Q: The target is the dinitrogenase iron-molybdenum cofactor biosynthesis protein from Thermodesulfobacteriota.

Target sequence: MATGPDAADPGIAHFPTPRRYTMRIAIASTDGKSVNEHFGRTLQFWIYDLGPDGVRFVAARPVTPLSTGDPHHPFDEGRFAGIAEAIEDCRRVYCARIGDRPAAELAARGIEVVVQPGPLPAAP

Starting nanobody, numbered sequentially along the chain: QVQLVESGGGLVQAGGSLRLACIASGRISSNYAIAWFRQAPGKEREFVAAIFWSGRTTYYGESVKGRFTISRDNAKNTVYLQMNRLKPEDTAVYFCAAGRPPYGGILEEDEVDFWGQGTQVTVSS

Predicted structure:
Amino acid sequence: MATGPDAADPGIAHFPTPRRYTMRIAIASTDGKSVNEHFGRTLQFWIYDLGPDGVRFVAARPVTPLSTGDPHHPFDEGRFAGIAEAIEDCRRVYCARIGDRPAAELAARGIEVVVQPGPLPAAP
Amino acid sequence: QVQLVESGGGLVQAGGSLRLACIASGRISSNYAIAWFRQAPGKEREFVAAIFWSGRTTYYGESVKGRFTISRDNAKNTVYLQMNRLKPEDTAVYFCAAGRPPYGGILEEDEVDFWGQGTQVTVSS
């Protein structure tokens, strides 16, 4: 029974590391380095686990954007469903901007929306 | 108000297969994962697998990855655990659970809001 790579200190007990108080988050971003995209226009969500010591990258999940760029386009329930599926394991989504209807739909699903353009979050 | 009822347990030879079902009554919020846990005699209950509302997002414990498949049929409000290539060490009471993990799909016991009664799986040598 081999220990994993994170057991670099062999004098330490071999018990599993206790789960940290972290949450999974989704970031609307062009490059995964900052929160810089509108929720409905991002081409992918960048998934991180967030804890007291910052973020750990998990995946980039492509989506069909909710918005077509046409401000008169009605809310597309099918596109929203696809986005919601891609981030269903996340507690929180960070974006630079979001419309009222998508924000309400995320809240109804228990996903907190944080509108905070700028650097990736460093703490919950 | 949510009740989880497991079925499909039984006796099977090593190398065999079983499919467990967990039928949920009531409405489970879309932000819940449905998970399977198991408890062998004298052991702590351990996470086996979880699936989110859409069926797209799944997670597996390391000891079952590649052998077990979790799936769901939302029309029947049912989550399945297909267990293949069973080993004697898979012998346990299997519990269906519903909860909301803070990250990933691995639930801790204290994050479970609803438990089923359990179904016995016995894998003979």

A: Every structure and outcome here is a computed prediction, and none comes from an assay.

Q: What does G104V do in the nanobody's CDR3?

A: Predicted affinity falls sharply. Gly104 only grazes the target's Arg24 and Asp89, and with valine there is no reliable binding pose. A branched side chain may not fit the loop as it sits in this design.

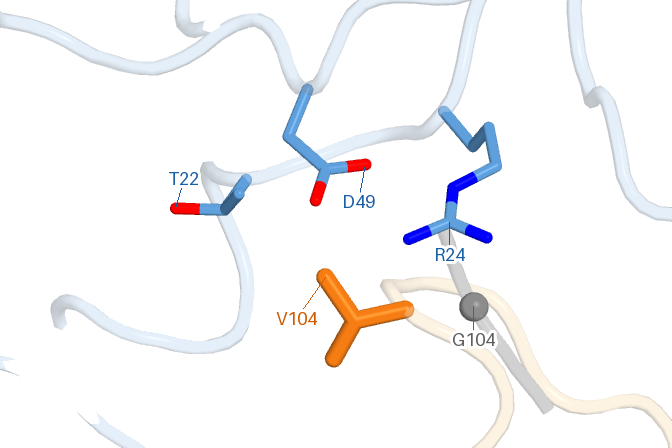
G104V near the target's Thr22, Arg24 and Asp49, with the old side chain gray, the new one orange and target residues blue. Throughout, dashed lines are the polar contacts of just the one model drawn; a bond that most other predictions lack is treated as absent in the text.

Q: What about P101W, in the same loop?

A: It is inferior to the starting design by the score. Pro101 has no consistent contact with the target, yet the tryptophan variant cannot be placed with confidence. Proline's rigid ring may help shape CDR3.

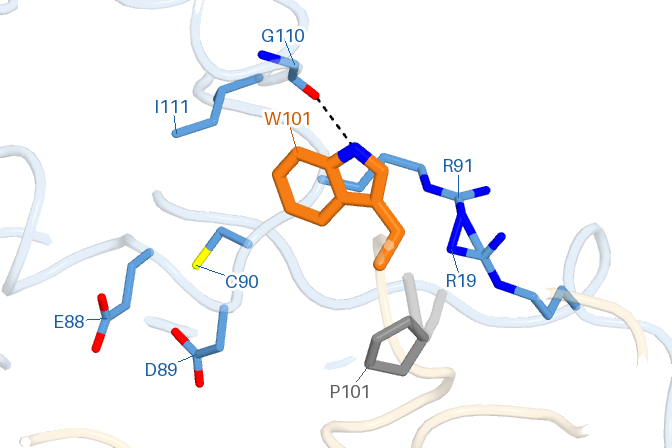
P101W with the target's Arg19, Glu88, Asp89 and Arg91.

Q: And R100W, next door?

A: That comes out far behind in the prediction, so the starting design remains the incumbent. Arg100 has no lasting hold on the target and the variant has no dependable pose, leaving no contacts to explain the loss.

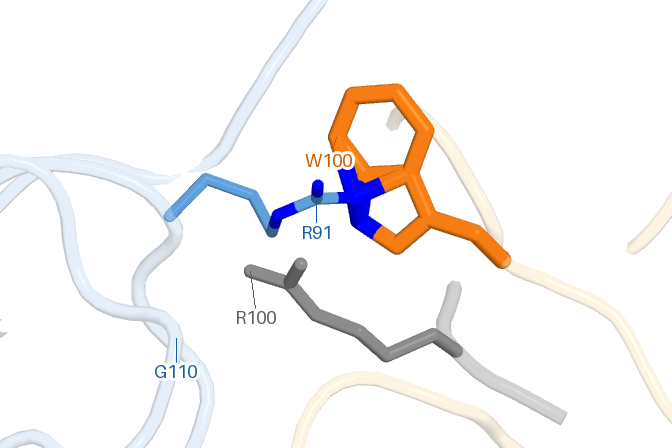
R100W with the target's Arg91 and Gly110.

Q: How does T57R+P102R fare?

A: Predicted affinity rises, and this becomes the incumbent. In CDR2, Thr57 hydrogen-bonds to the target's Glu88 and lies against Glu88 and Asp89. Arg57 keeps that packing, forms a salt bridge with Glu88 and hydrogen-bonds to the backbone of Glu85. A positive charge suits this acidic patch, though the target's Arg61 is close.

In CDR3, Pro102 just brushes the target's Arg91, whereas Arg102 makes a backbone-to-backbone hydrogen bond with Arg24, at the price of a like charge near Arg19. The pose shifts, and the binder's Asn31 gains a hydrogen bond to the backbone of the target's Arg109. Neither mutation can be credited alone.

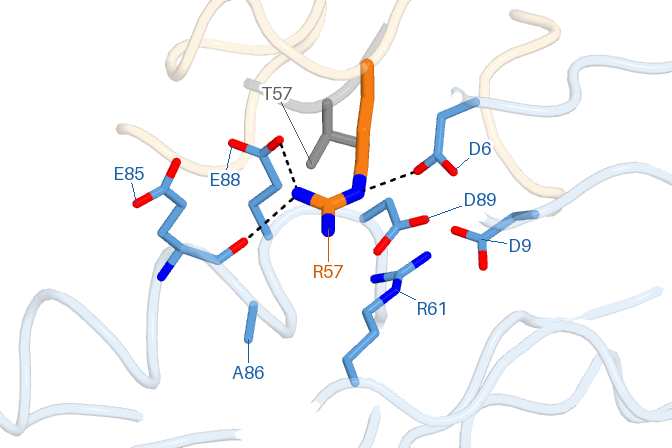
T57R with the target's Arg61, Glu85, Glu88 and Asp89.

Q: What happens with F52R in CDR2?

A: It is expected to reduce affinity greatly. Phe52 rests against the target's Glu88 and Asp89, and replacing it leaves no convincing pose. Although arginine complements their charge, the flat ring's packing seems to matter more.

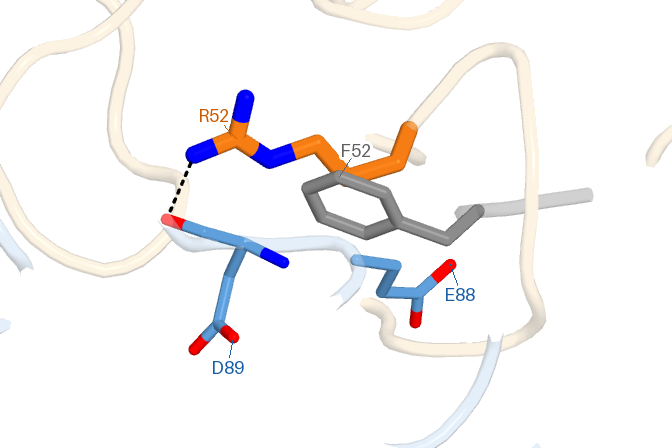
F52R with the target's Glu88 and Asp89.

Q: How does S54H+Y59D+P101Y compare with the incumbent?

A: It is far inferior by the score and yields no trustworthy pose. The binder's Ser54 sits against the target's Glu85 and hydrogen-bonds to Glu88 through both backbone and side chain. Tyr59 lightly touches the target's Arg24 and Asp89, and Pro101 its Arg91. Histidine may disrupt serine's snug bonding, and aspartate may repel Asp89, but the effects cannot be separated.

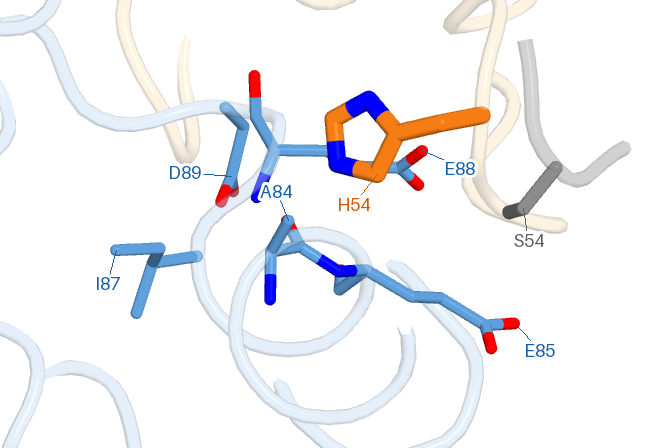
S54H, with the variant laid onto the earlier design's pose, beside the target's Glu85, Glu88 and Asp89.

Q: And R57N+Y59H, both in CDR2?

A: Predicted affinity drops steeply, and no pose is well supported. Asparagine cannot reproduce Arg57's salt bridge with the target's Glu88, which is a plausible cause. Histidine also replaces Tyr59, so that change may contribute despite the tyrosine's marginal contacts.

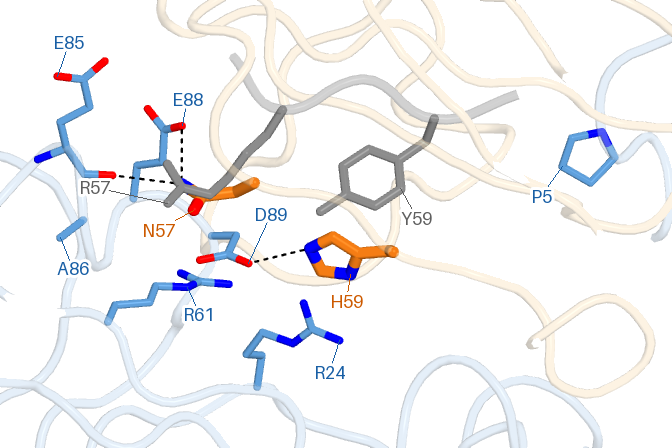
R57N+Y59H with the target's Arg24, Arg61, Glu85, Glu88 and Asp89.

Q: What does G104V do with Arg57 and Arg102 in place?

A: Here it comes out far ahead in the prediction and becomes the incumbent. Gly104 merely skims the target's Arg24 and Asp49. In a shifted pose, Val104 packs against Thr22 and Arg24, and its backbone hydrogen-bonds to that of Thr22. Valine favors an extended backbone, which may suit pairing with this stretch leading into a target strand. Since the same mutation is so costly in the starting design, T57R+P102R presumably positions the loop to accept it.

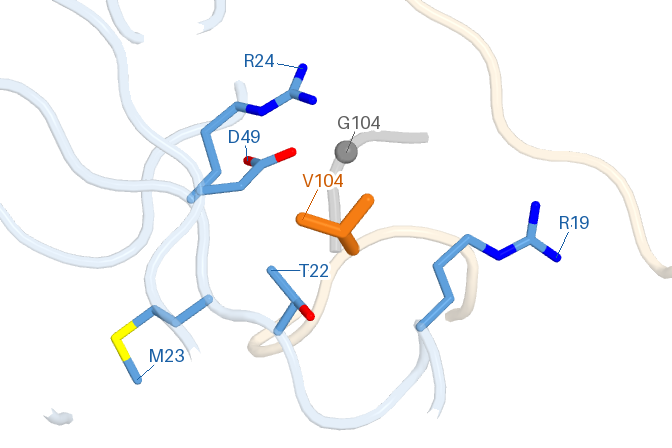
G104V with the target's Thr22, Met23, Arg24 and Asp49.

Q: What is the effect of W53K in CDR2?

A: It is expected to enhance affinity, and it is carried forward. Trp53 and Lys53 make the same backbone hydrogen bond to the target's Glu88, so the contacts do not explain the gain. Longer-range attraction between lysine and the acidic patch is one possibility.

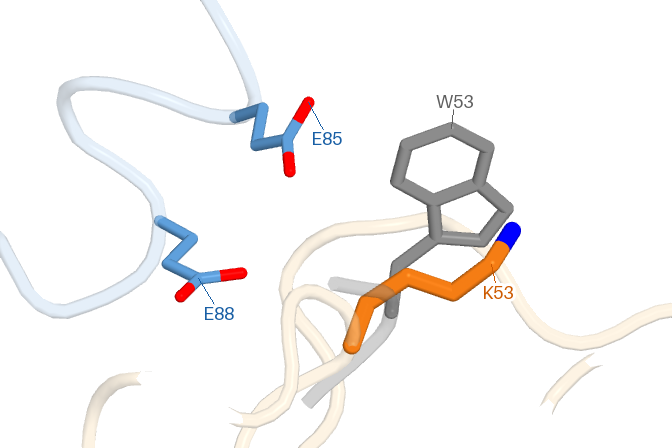
W53K with the target's Glu85 and Glu88.

Q: What about F52E?

A: By the score it is much inferior. Phe52's packing against the target's Glu88 and Asp89 gives way to an uncertain pose. Glutamate would repel those residues, but arginine also fares badly here, so losing the ring is the likelier common cause.

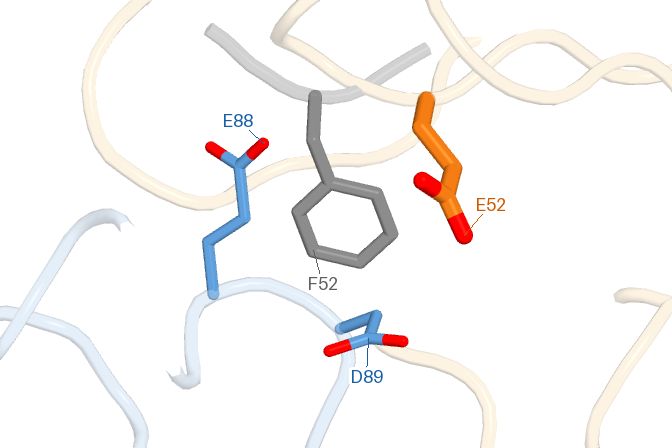
F52E with the target's Glu88 and Asp89.

Q: How does A33V+E108F+D113K turn out?

A: Predicted affinity is essentially unchanged, and the incumbent stays. In CDR3, Glu108's salt bridge with the target's Arg20 is exchanged for Phe108 packing against Gly4, Pro5 and Tyr21. Binder positions 33, in CDR1, and 113, in CDR3, have no stable target contact before or after. As the pose shifts, the binder's Arg100 settles against the target's Gly110, while Lys53 loses its backbone bond to Glu88. Gains and losses may cancel.

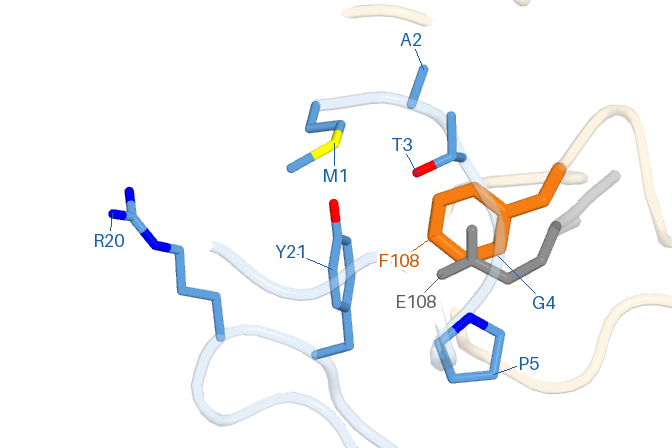
E108F with the target's Gly4, Pro5, Arg20 and Tyr21.

Q: And R100W+E108F+D113K, all in CDR3?

A: This variant is superior by the score and takes over as incumbent. Arg100 by now lies against the target's Arg109, and Trp100 covers both Arg109 and Gly110, replacing a like-charge pairing with a broad ring. Phe108 again gives up the Arg20 salt bridge, packing on the target's Pro5 and Tyr21, while Lys113 makes no steady contact.

The pose shifts, and the binder's Arg57 adds a salt bridge with the target's Asp89. Asn31 loses its bond to Arg109, and Val104 its packing on Thr22. Trp100 is a plausible contributor, but the previous variant also differs at position 33, so it is not isolated. Its poor showing in the starting design suggests that it needs the other changes around it.

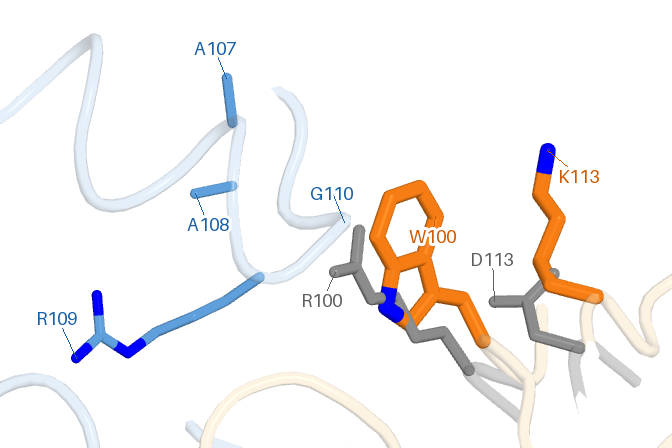
R100W+D113K with the target's Ala107, Ala108, Arg109 and Gly110.

Q: What does Y103R do in CDR3?

A: Predicted affinity falls a long way. Tyr103 lies across the target's Tyr21, Thr22 and Met23, and the arginine variant finds no credible pose. That largely nonpolar surface probably suits a ring better than a flexible, charged chain.

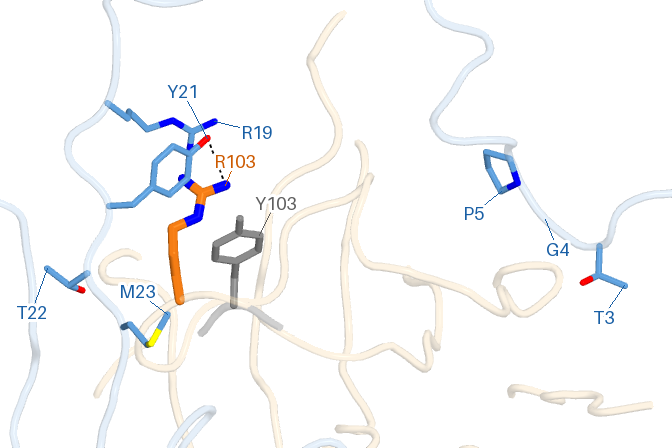
Y103R with the target's Arg19, Tyr21, Thr22 and Met23.

Q: And Y103F?

A: It comes out about level in the prediction, so Tyr103 stays. Phenylalanine keeps the packing on the target's Tyr21, Thr22 and Met23 and also reaches Pro5. The ring appears to do the work, with the hydroxyl dispensable.

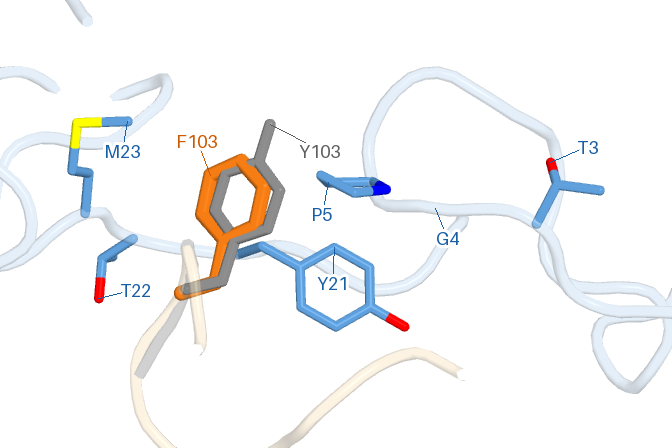
Y103F with the target's Pro5, Tyr21, Thr22 and Met23.

Q: How does R57Y+Y103K compare?

A: It is expected to reduce affinity substantially. In a shifted pose, Tyr57 packs against the target's Arg61, Glu88 and Asp89, but lacks Arg57's salt bridges and its hydrogen bond to the Glu85 backbone. Lys103 retains Tyr21 while losing Thr22 and Met23. Both ends of the interface give up contacts, and either could account for the fall.

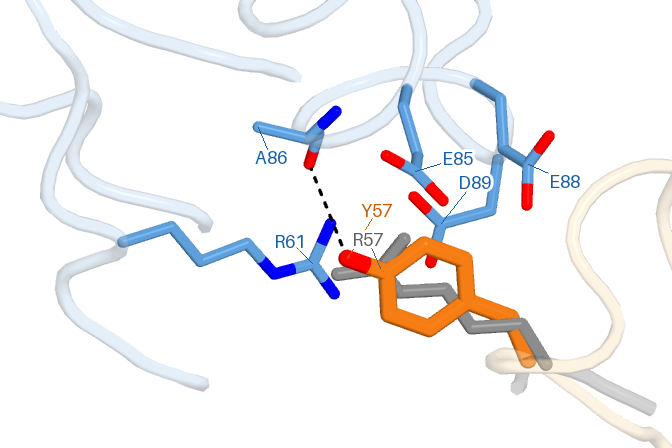
R57Y with the target's Arg61, Glu85, Glu88 and Asp89.

Q: What about E111L in CDR3?

A: It lands far behind in the prediction. Neither Glu111 nor Leu111 holds a contact with the target, but the pose moves. Lys53 loses its backbone bond to the target's Glu88, and both Tyr103's packing and Val104's backbone bond with the target's Thr22 disappear. New hydrogen bonds from Tyr59 to Asp89 and from Trp100 to the Arg109 backbone apparently do not compensate. Glu111 may support the loop's shape indirectly.

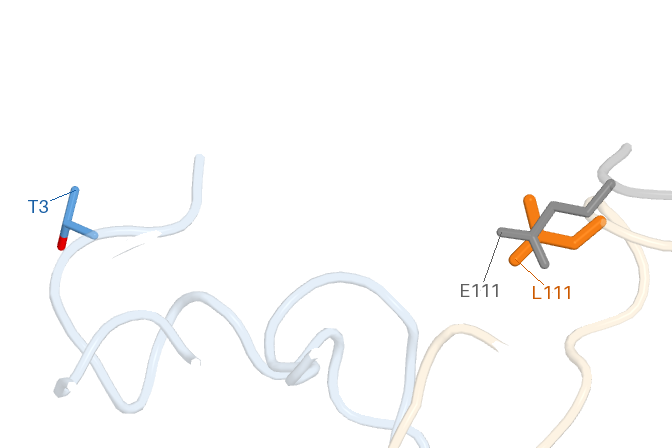
E111L with the target's Thr3.

Q: Which design is best overall?

A: The one combining W53K+T57R+R100W+P102R+G104V+E108F+D113K. Its predicted affinity is far above the starting design's, and its interface is modelled with confidence.

Its sequence: QVQLVESGGGLVQAGGSLRLACIASGRISSNYAIAWFRQAPGKEREFVAAIFKSGRRTYYGESVKGRFTISRDNAKNTVYLQMNRLKPEDTAVYFCAAGWPRYVGILFEDEVKFWGQGTQVTVSS

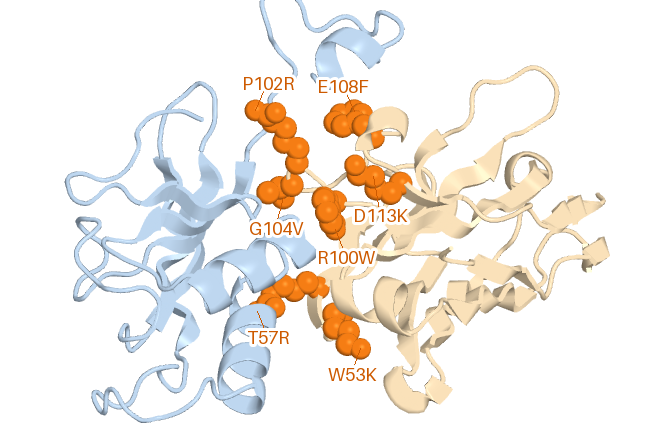
The whole final complex, with the target pale blue, the binder pale orange and side chains that differ from the start as orange spheres.

Q: What does this target want from a binder?

A: At the target's acidic Glu85, Glu88 and Asp89, the predictions favor a CDR2 that combines packing, hydrogen bonds and positive charge. Phe52 supplies the ring, and Ser54 and the Lys53 backbone bond to Glu88. Arg56 forms a salt bridge with Glu85, and Arg57 with Glu88 and Asp89.

Along the target's Tyr21 to Arg24, they favor an aromatic residue at binder position 103, either tyrosine or phenylalanine, and Val104 with its backbone paired to Thr22. Around these, Trp100 rests on the target's Arg109 and Gly110, Arg102 on Arg91, and Phe108 on Pro5 and Tyr21, though those three mutations help only as parts of combinations.

The predictions disfavor charged replacements for the rings at 52 and 103, and variants that give up Ser54 or Arg57, although those always carry other mutations too. They also disfavor bulky hydrophobic replacements for Pro101 and Glu111, even though neither residue grips the target. Val104 and Trp100 are favored only once other changes, including Arg57 and Arg102, are in place.